# Side-chain swaps in a minibinder against a QdtA cupin domain protein

The target was a bacterial sugar 3,4-ketoisomerase QdtA cupin domain-containing protein.

Target sequence: MTKQFARVVLKTFTNRGFNLTPVELQDQVPFAVRRIYYLDNLTPGTKTGEHCHFVEEEFFIQAKGSSVAVIDRGQGKEEIPLQGPSEAIYVPNYVWHGFKDASPDCLIIALSSTNYSPDRGDYQENYDEYLKARDENFKPVRLV

Starting minibinder: SYRRTAFLFNAGNLLNAVRDGEAGEEAEARALRRMARMRRGFSPDDVRYFRRIALRLVKISGLTPEQAERFRRRFEAVLR

The two are predicted to dock like this:
Amino acid sequence: MTKQFARVVLKTFTNRGFNLTPVELQDQVPFAVRRIYYLDNLTPGTKTGEHCHFVEEEFFIQAKGSSVAVIDRGQGKEEIPLQGPSEAIYVPNYVWHGFKDASPDCLIIALSSTNYSPDRGDYQENYDEYLKARDENFKPVRLV
Amino acid sequence: SYRRTAFLFNAGNLLNAVRDGEAGEEAEARALRRMARMRRGFSPDDVRYFRRIALRLVKISGLTPEQAERFRRRFEAVLR
Repeated sequence: MTKQFARVVLKTFTNRGFNLTPVELQDQVPFAVRRIYYLDNLTPGTKTGEHCHFVEEEFFIQAKGSSVAVIDRGQGKEEIPLQGPSEAIYVPNYVWHGFKDASPDCLIIALSSTNYSPDRGDYQENYDEYLKARDENFKPVRLV
Repeated sequence: SYRRTAFLFNAGNLLNAVRDGEAGEEAEARALRRMARMRRGFSPDDVRYFRRIALRLVKISGLTPEQAERFRRRFEAVLR
């Protein structure tokens, strides 16, 4: 079964003096995590991402502040507001994604299924190529 | 070249399906059928490109040696 883009609402436990938002990897993240990174200190008007991957799956957590995820999963671009600390998205390898409209305190934590490589072999950064390839990728498979 | 990108989406889906083991068997078969359909019309230059990219994808993906060999066999069978 091809895994699908999903919004995930994490459970935040409120305590005196702190909040706790656990992410149970075995249950909530549909891939083995090989890397964690985070985005912070985004300047006003900054957009980030704007690509898809051939292999990499990601789980993005809006840990603090807010942003807007812009994704395309075959039906055109969709805007998905994310509010910390509990909102997350799962982005499979073939889903176009990026972020915009980050609040001053935005912190996005990313869990990744792949390790870093300086070569860009896992990236498709051209939206027009993505669109044309997406149409080809969704064609019915003939069994005859 | 959108045809290259489409092929690589399916190669990546194949790789991830192999990594998923038994749970990925249906996705593996679907990816292989799509790659086989797309194979016609690719030049030797396209095939060299696909082989280069596939090596990079395997390098970052954390496959076991057995999984990497399974992916390689399926990938090369399509490109023959």

All structures, and every verdict on whether a swap strengthened, weakened or preserved binding, were computed rather than measured.

## 1. R37K and L57I

The mutant combining R37K and L57I was predicted to weaken binding relative to the starting design, which remained the incumbent. L57, in binder helix 3, had packed against target F54, V55 and D122, whereas I57 no longer reached F54. Isoleucine branches closer to the backbone, which may have put the aromatic ring out of reach. In helix 2, R37 had only grazed the target, and K37 made no lasting contact.

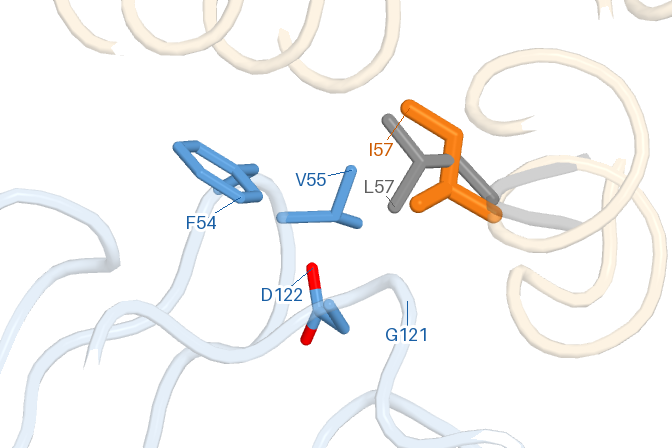
L57I beside target F54, V55, G121 and D122, with the old side chain in gray, the new one in orange and target residues in blue. Each close-up shows one of several predicted models, with close polar atoms joined by dashes; some don't hold up in repeat predictions, and the text doesn't count them.

## 2. S1K and L57I

Pairing S1K with L57I was predicted to weaken binding greatly, and both swaps were discarded. In the incumbent, the backbone of the binder's N-terminal S1 hydrogen-bonded to target E129. The mutant could not be placed reliably on the target, so its contacts offered no explanation. Two unfavorable results now cast suspicion on I57, although it had not been tested alone.

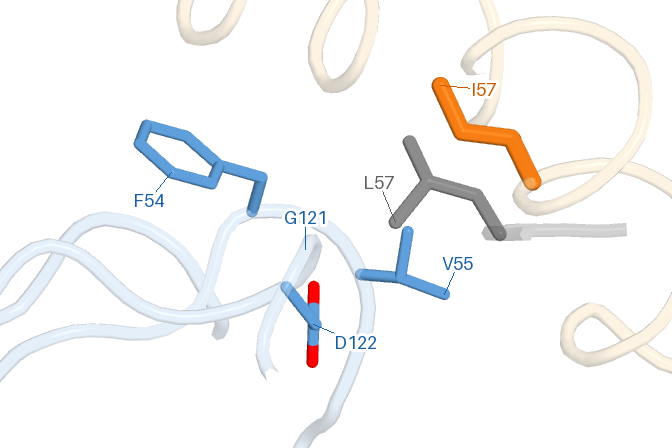
L57I with target F54, V55, G121 and D122.

## 3. R33W and I60Y

R33W with I60Y was predicted to weaken binding, leaving the starting design in place. I60, in binder helix 3, had packed against target T114, N115 and D122. The larger Y60 kept the backbone hydrogen bond to N115 but lay against S117 and P118 instead, and binder L57 lost target F54. In helix 2, W33 reached target V141, where arginine had made no stable contact. That peripheral gain may not have offset the disturbance along helix 3.

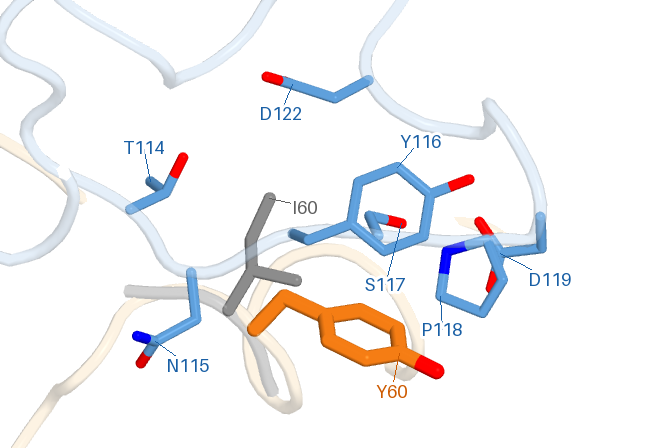
I60Y with target T114, N115, S117, P118 and D122.

## 4. F9M and R56K

F9M and R56K together were predicted to strengthen binding, and this mutant became the incumbent. F9, in binder helix 1, had packed against target C52, F54, Y130 and A133. M9 gave up C52 but also reached Y94 and R134, suggesting that a flexible hydrophobic chain suited this partly aromatic site.

In helix 3, K56 still lay against target D119 without arginine's salt bridge, and binder K59 formed one instead. The backbone of binder A6 gained a hydrogen bond to target N137, while that of binder Y2 lost its bond to target E129. The benefit could not be assigned to either swap alone.

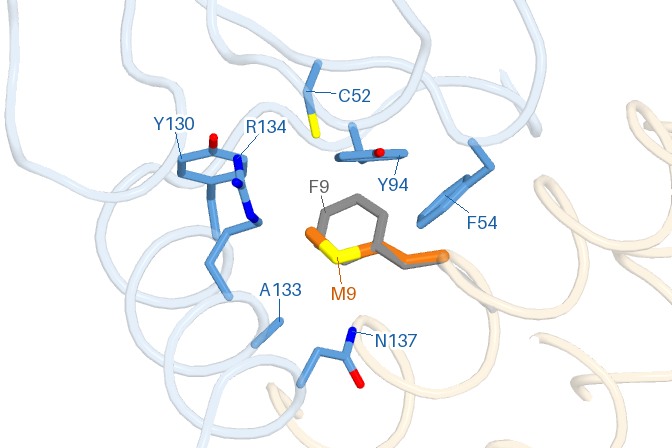
F9M with target C52, F54, Y94, Y130, A133 and R134.

## 5. N16H and G62L

A large weakening of binding was predicted for N16H with G62L, and neither was kept. In binder helix 1, H16 preserved asparagine's packing and hydrogen bond with target V55 and also touched E57 and N93. In the loop after helix 3, L62 packed against target R34, replacing glycine's backbone hydrogen bond to it. Salt bridges from binder D20 and K59 to target K3 and D119, respectively, disappeared. Leucine may have restricted a turn that needed glycine's flexibility, or histidine may have crowded its site.

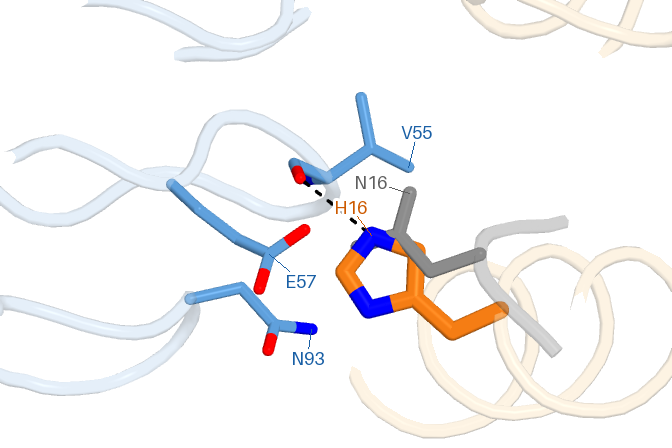
N16H with target V55, E57 and N93.

## 6. Y2R and L8F

The helix 1 swaps Y2R and L8F were predicted to weaken binding and were dropped. Each new side chain kept its predecessor's partner: R2 lay against target K132 and F8 against target F54. Binder T5, however, lost its packing on target F54 and Q124 and its hydrogen bond to Q124, while binder M9 and N13 gained contacts with target N137. The helix may have shifted, perhaps because of the bulkier F8 or the positive charge placed beside K132.

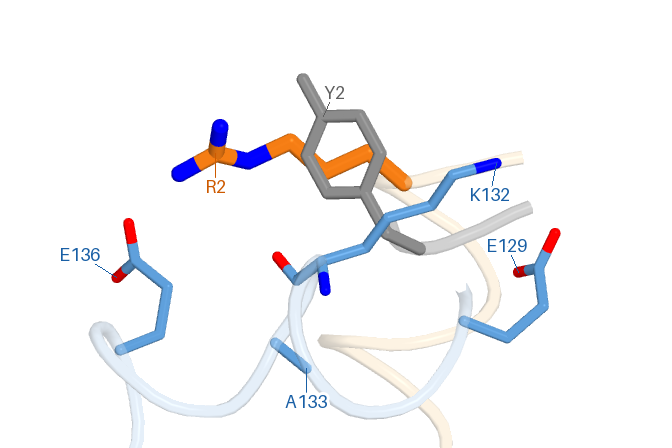
Y2R with target E129, K132, A133 and E136.

## 7. E25P and I53K

The mutant carrying E25P and I53K was predicted to strengthen binding and replaced the incumbent. In binder helix 3, I53 had only brushed target G121. K53 packed against it and hydrogen-bonded to its backbone, an interaction well suited to a long chain ending in an amine. Binder I60 also gained packing on target V55. Position 25 made no lasting target contact before or after, so any contribution from proline was probably indirect, perhaps by stiffening the start of helix 2.

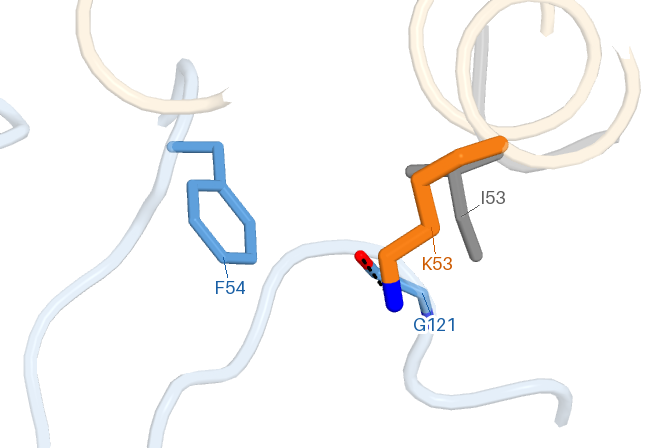
I53K with target F54 and G121.

## 8. Y2R and S61A

Y2R combined with S61A was predicted to weaken binding sharply, so the incumbent stood. Binder R2 again lay against target K132, as tyrosine had. In helix 3, S61 had lightly touched target R34, V55, S113 and T114, and A61 kept only its slight contact with R34 and V55. Binder A6 lost its hydrogen bond to target N137, and binder I60 left target V55. Charge repulsion at position 2 or removal of the serine hydroxyl may have contributed, but these modest contact changes did not explain the size of the effect.

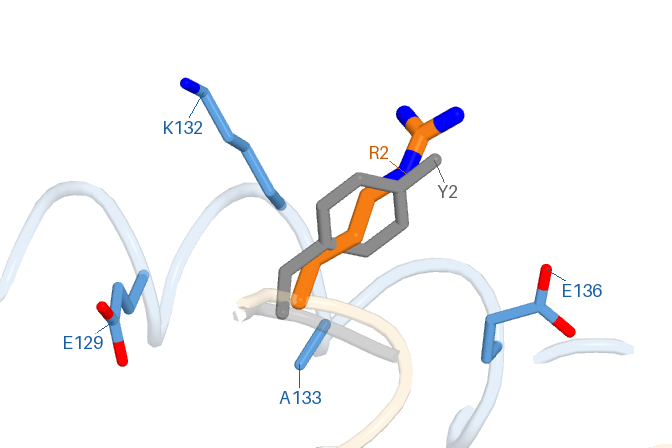
Y2R with target E129, K132, A133 and E136.

## 9. N10H and N16V

N10H and N16V were predicted to leave binding about the same and were not adopted. Both removed hydrogen bonds from binder helix 1. H10 packed against target N137 instead of bonding to it, and V16 packed against target V55 and N93 but could not bond to the V55 backbone. Binder R19 took over that bond and added another to target S113, which may have compensated.

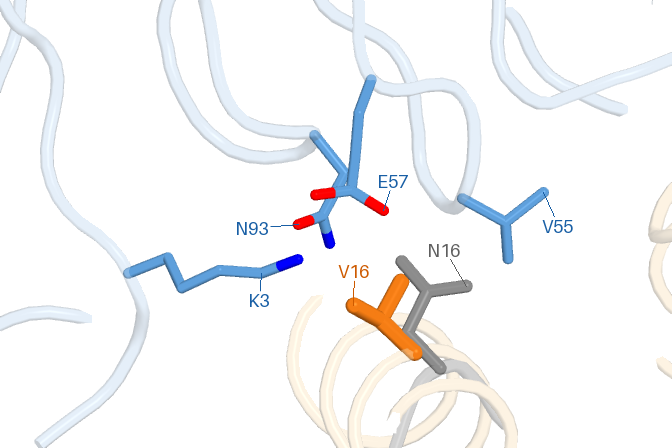
N16V with target K3, V55, E57 and N93.

## 10. R34Q and R37I

Little change in binding was predicted for the helix 2 swaps R34Q and R37I, and the incumbent was retained. Binder R34 had grazed target N137, whereas Q34 grazed target V141. I37 made a hydrophobic contact with V141, where arginine had had no steady partner. Binder I60 meanwhile lost its packing on target V55 and N115, so a gain at the edge may have been canceled by losses along helix 3.

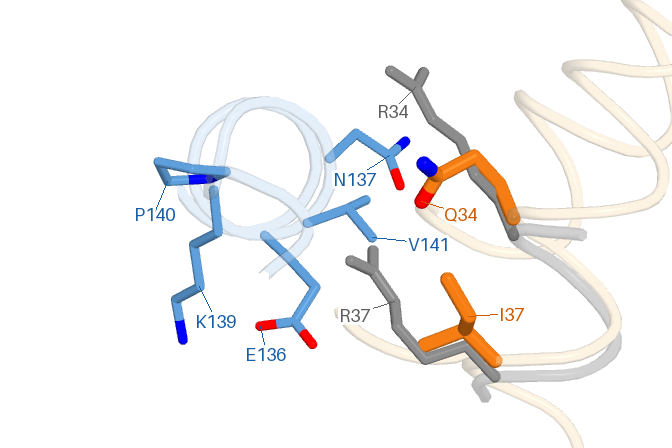
R37I and R34Q with target E136, N137, K139, P140 and V141.

## 11. E26M and S61R

Together, E26M and S61R were predicted to weaken binding substantially and were rejected. In binder helix 2, M26 reached target L143, where glutamate had made no stable contact. In helix 3, R61 replaced serine's light contacts with a salt bridge to target E57 and a hydrogen bond to the target S113 backbone, while binder I60 lost packing on target N115. The largely favorable-looking contacts did not account for the result. Alongside the S61A mutant, it hinted that a small polar residue suited position 61.

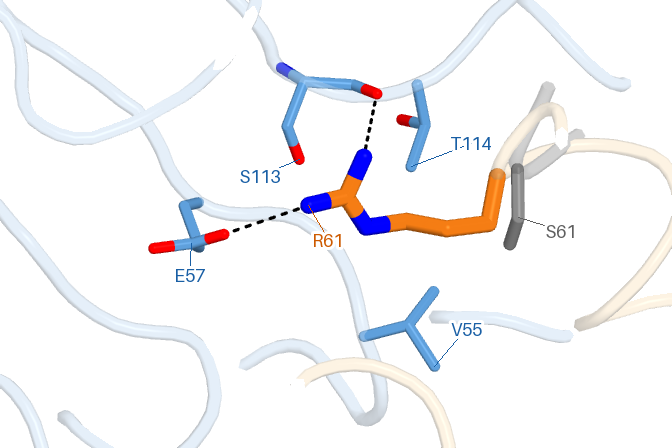
S61R with target V55, E57, S113 and T114.

## 12. A6M and R19W

A6M with R19W, both in helix 1, was predicted to weaken binding markedly, and the incumbent was unchanged. M6 kept alanine's packing on target A133 and E136 but packed against N137 in place of the backbone hydrogen bond. Binder R19 had formed a salt bridge with target E57, although it also lay near the positive target K3. W19 rested against target A32 instead, and binder I60 lost packing on target V55 and N115. A bulky, mostly nonpolar ring may have suited the charged surroundings of position 19 poorly.

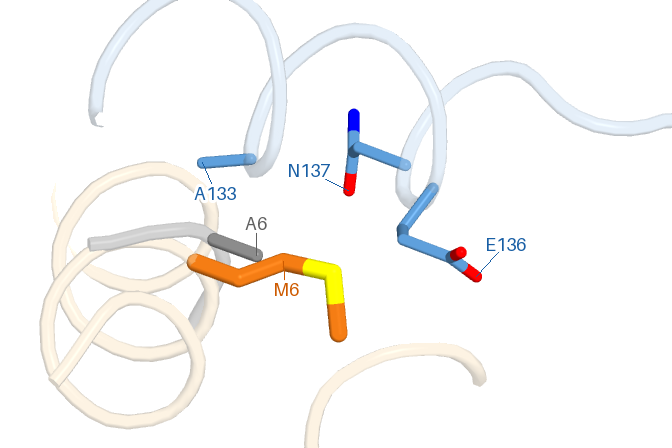
A6M with target A133, E136 and N137.

## 13. A6R and R19T

A6R and R19T were predicted to roughly preserve binding, and neither was carried forward. In binder helix 1, R6 kept the packing on target A133 and E136 and hydrogen-bonded to the target K132 backbone, in place of alanine's bond to N137. T19 had no steady contact, removing both the salt bridge to target E57 and the like-charge approach to target K3. That salt bridge therefore appeared dispensable in this combination, and position 6 could accommodate a long side chain.

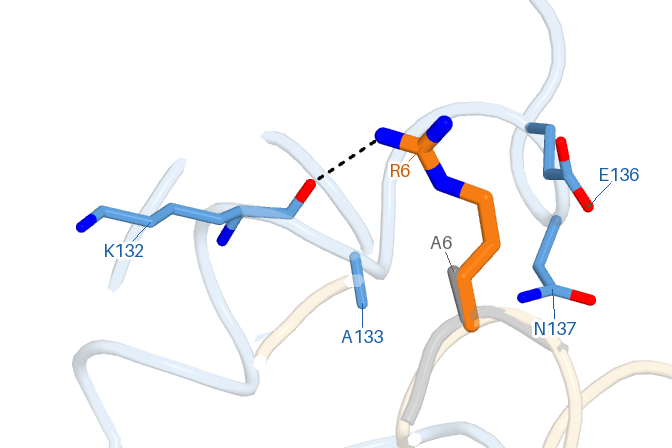
A6R with target K132, A133, E136 and N137.

## 14. Y2W and I60P

The Y2W and I60P mutant was predicted to bind about as well as the incumbent, which stayed. In binder helix 1, the broader W2 ring added target E129 and E136 to tyrosine's contact with K132. In helix 3, P60 lost packing on target V55, T114 and D122, kept N115 and gained S117. The backbone hydrogen bond to N115 survived, presumably through the binder's carbonyl, since proline has no amide hydrogen to donate. Gains and losses may have balanced.

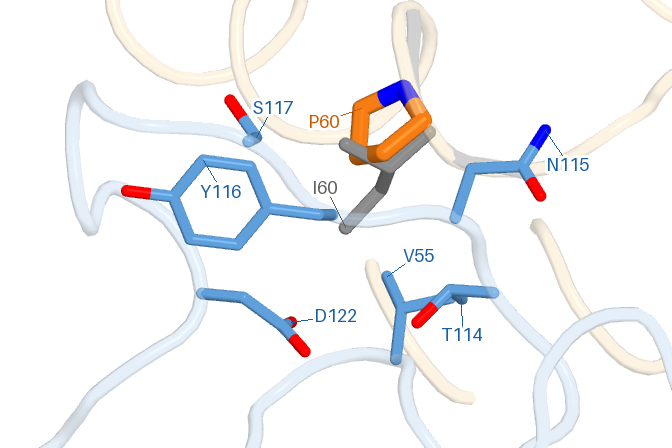
I60P with target V55, T114, N115, S117 and D122.

## 15. Y2W and K56R

When Y2W accompanied K56R, the pair was predicted to weaken binding and was set aside. Binder W2 packed against target E129 and K132, and in helix 3 R56 formed a salt bridge with target D119, which lysine had only packed against. Along helix 1, however, the S1 and A6 backbones lost their hydrogen bonds to target E129 and N137, and T5 left target F54. These losses may have outweighed the new contacts.

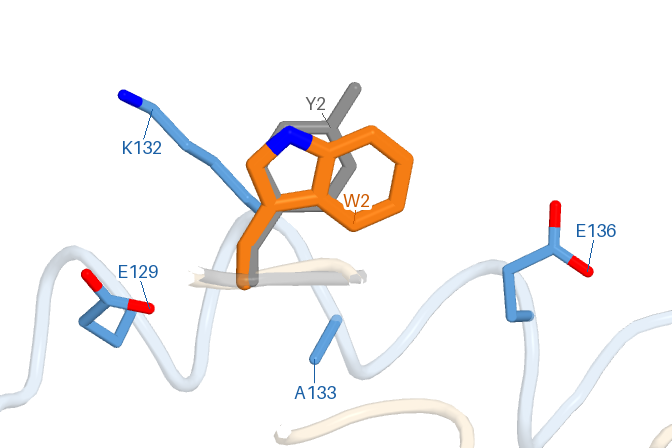
Y2W with target E129, K132, A133 and E136.

## 16. K53I and K56R

K53I and K56R, which restored the starting residues in helix 3, were predicted to have little effect on binding, and the incumbent kept both lysines. I53 packed against target G121 without lysine's hydrogen bond, and R56 lay against target D119, this time without a salt bridge. The lysines thus seemed dispensable as a pair. This pointed to binder M9 and P25 as possible sources of the earlier gains, although neither was isolated.

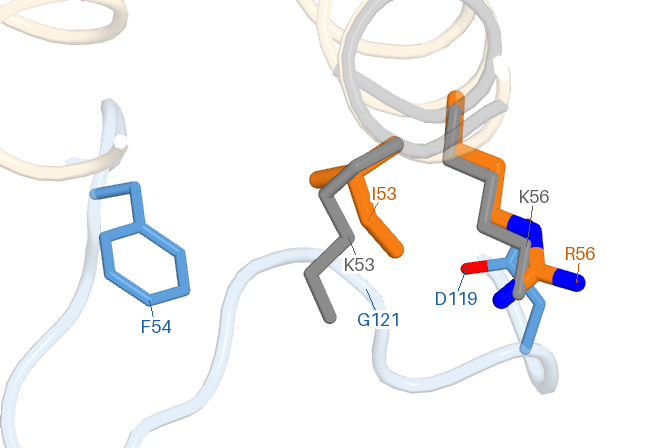
K56R and K53I with target F54, D119 and G121.

## 17. R34Y and I60V

Weaker binding was predicted for R34Y with I60V, so both were dropped. In binder helix 2, Y34 merely brushed target N137, as arginine had. In helix 3, the shorter V60 kept target T114, N115 and the backbone hydrogen bond, but exchanged V55 and D122 for S117. Binder D20 also came near the like-charged target E57. Reduced packing may have contributed, although P60 had given up the same residues without a net penalty when paired with W2.

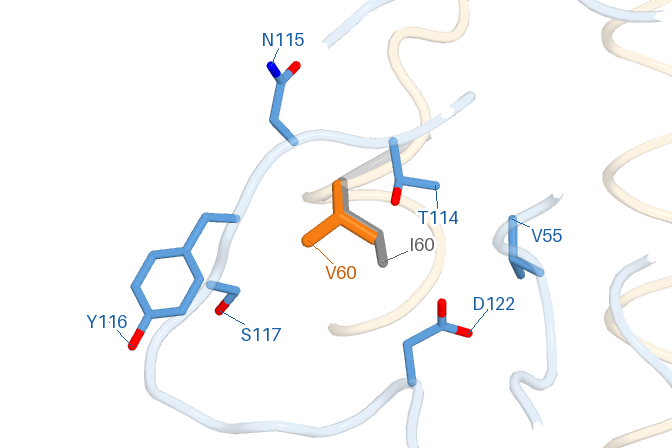
I60V with target V55, T114, N115, S117 and D122.

## 18. L15P and R19L

L15P and R19L were predicted to weaken binding severely and were not retained. Binder P15 still touched target V55, as leucine had, but L19 lost the salt bridge to target E57 and only grazed target R34. Binder N16 lost packing on target V55, and binder L57 left target F54 and D122. Proline in the middle of helix 1 probably distorted it, and a nonpolar residue at position 19 may have added to the cost.

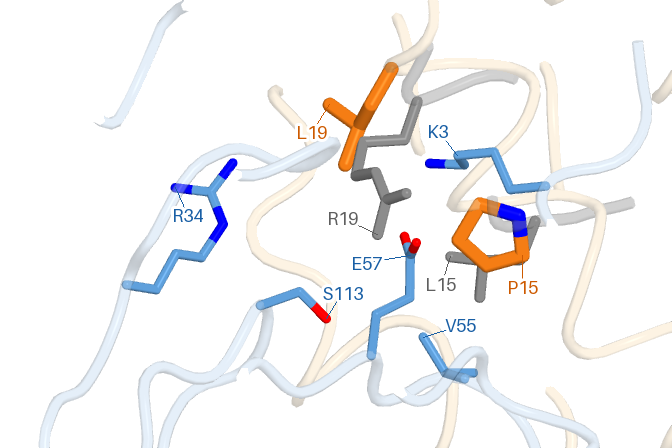
R19L and L15P with target K3, R34, V55, E57 and S113.

## The best design

Mutant 7 was the best overall, carrying F9M, E25P, I53K and R56K. It was predicted to bind more strongly than the starting design, with a confidently modelled interface.

Final sequence: SYRRTAFLMNAGNLLNAVRDGEAGPEAEARALRRMARMRRGFSPDDVRYFRRKALKLVKISGLTPEQAERFRRRFEAVLR

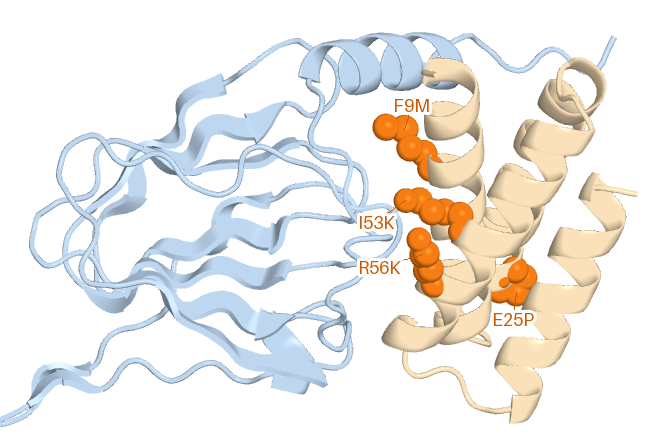
The whole final complex, with the target in pale blue, the binder in pale orange and side chains that differ from the start as orange spheres.

## What the predictions favored

The predictions favored hydrophobic packing around target F54 and V55, supplied by binder L8, M9, L15, L57 and I60. The best design had flexible methionine at position 9, which also met target Y130 and A133, and the results supported keeping leucine at 57. Isoleucine remained the preferred choice at 60, where the backbone bonded to target N115. Binder T5 and A6 seated helix 1 against target Q124, A133 and N137, with an uncharged aromatic Y2 beside target K132.

Polar residues surrounded this core. Binder N10, N13 and N16 hydrogen-bonded to target N137, N93 and V55, respectively, while binder R19, D20 and K59 paired with target E57, K3 and D119. Several polar contacts appeared replaceable, including those of binder N10, N16, R19 and K53.

Because swaps came in pairs, the warnings remained inferences. The predictions argued against arginine at binder position 2, isoleucine at 57, large nonpolar residues at 19, proline within helix 1, and replacing S61 or G62. Mutants that added peripheral contacts with target V141 or L143 brought no predicted gain in binding.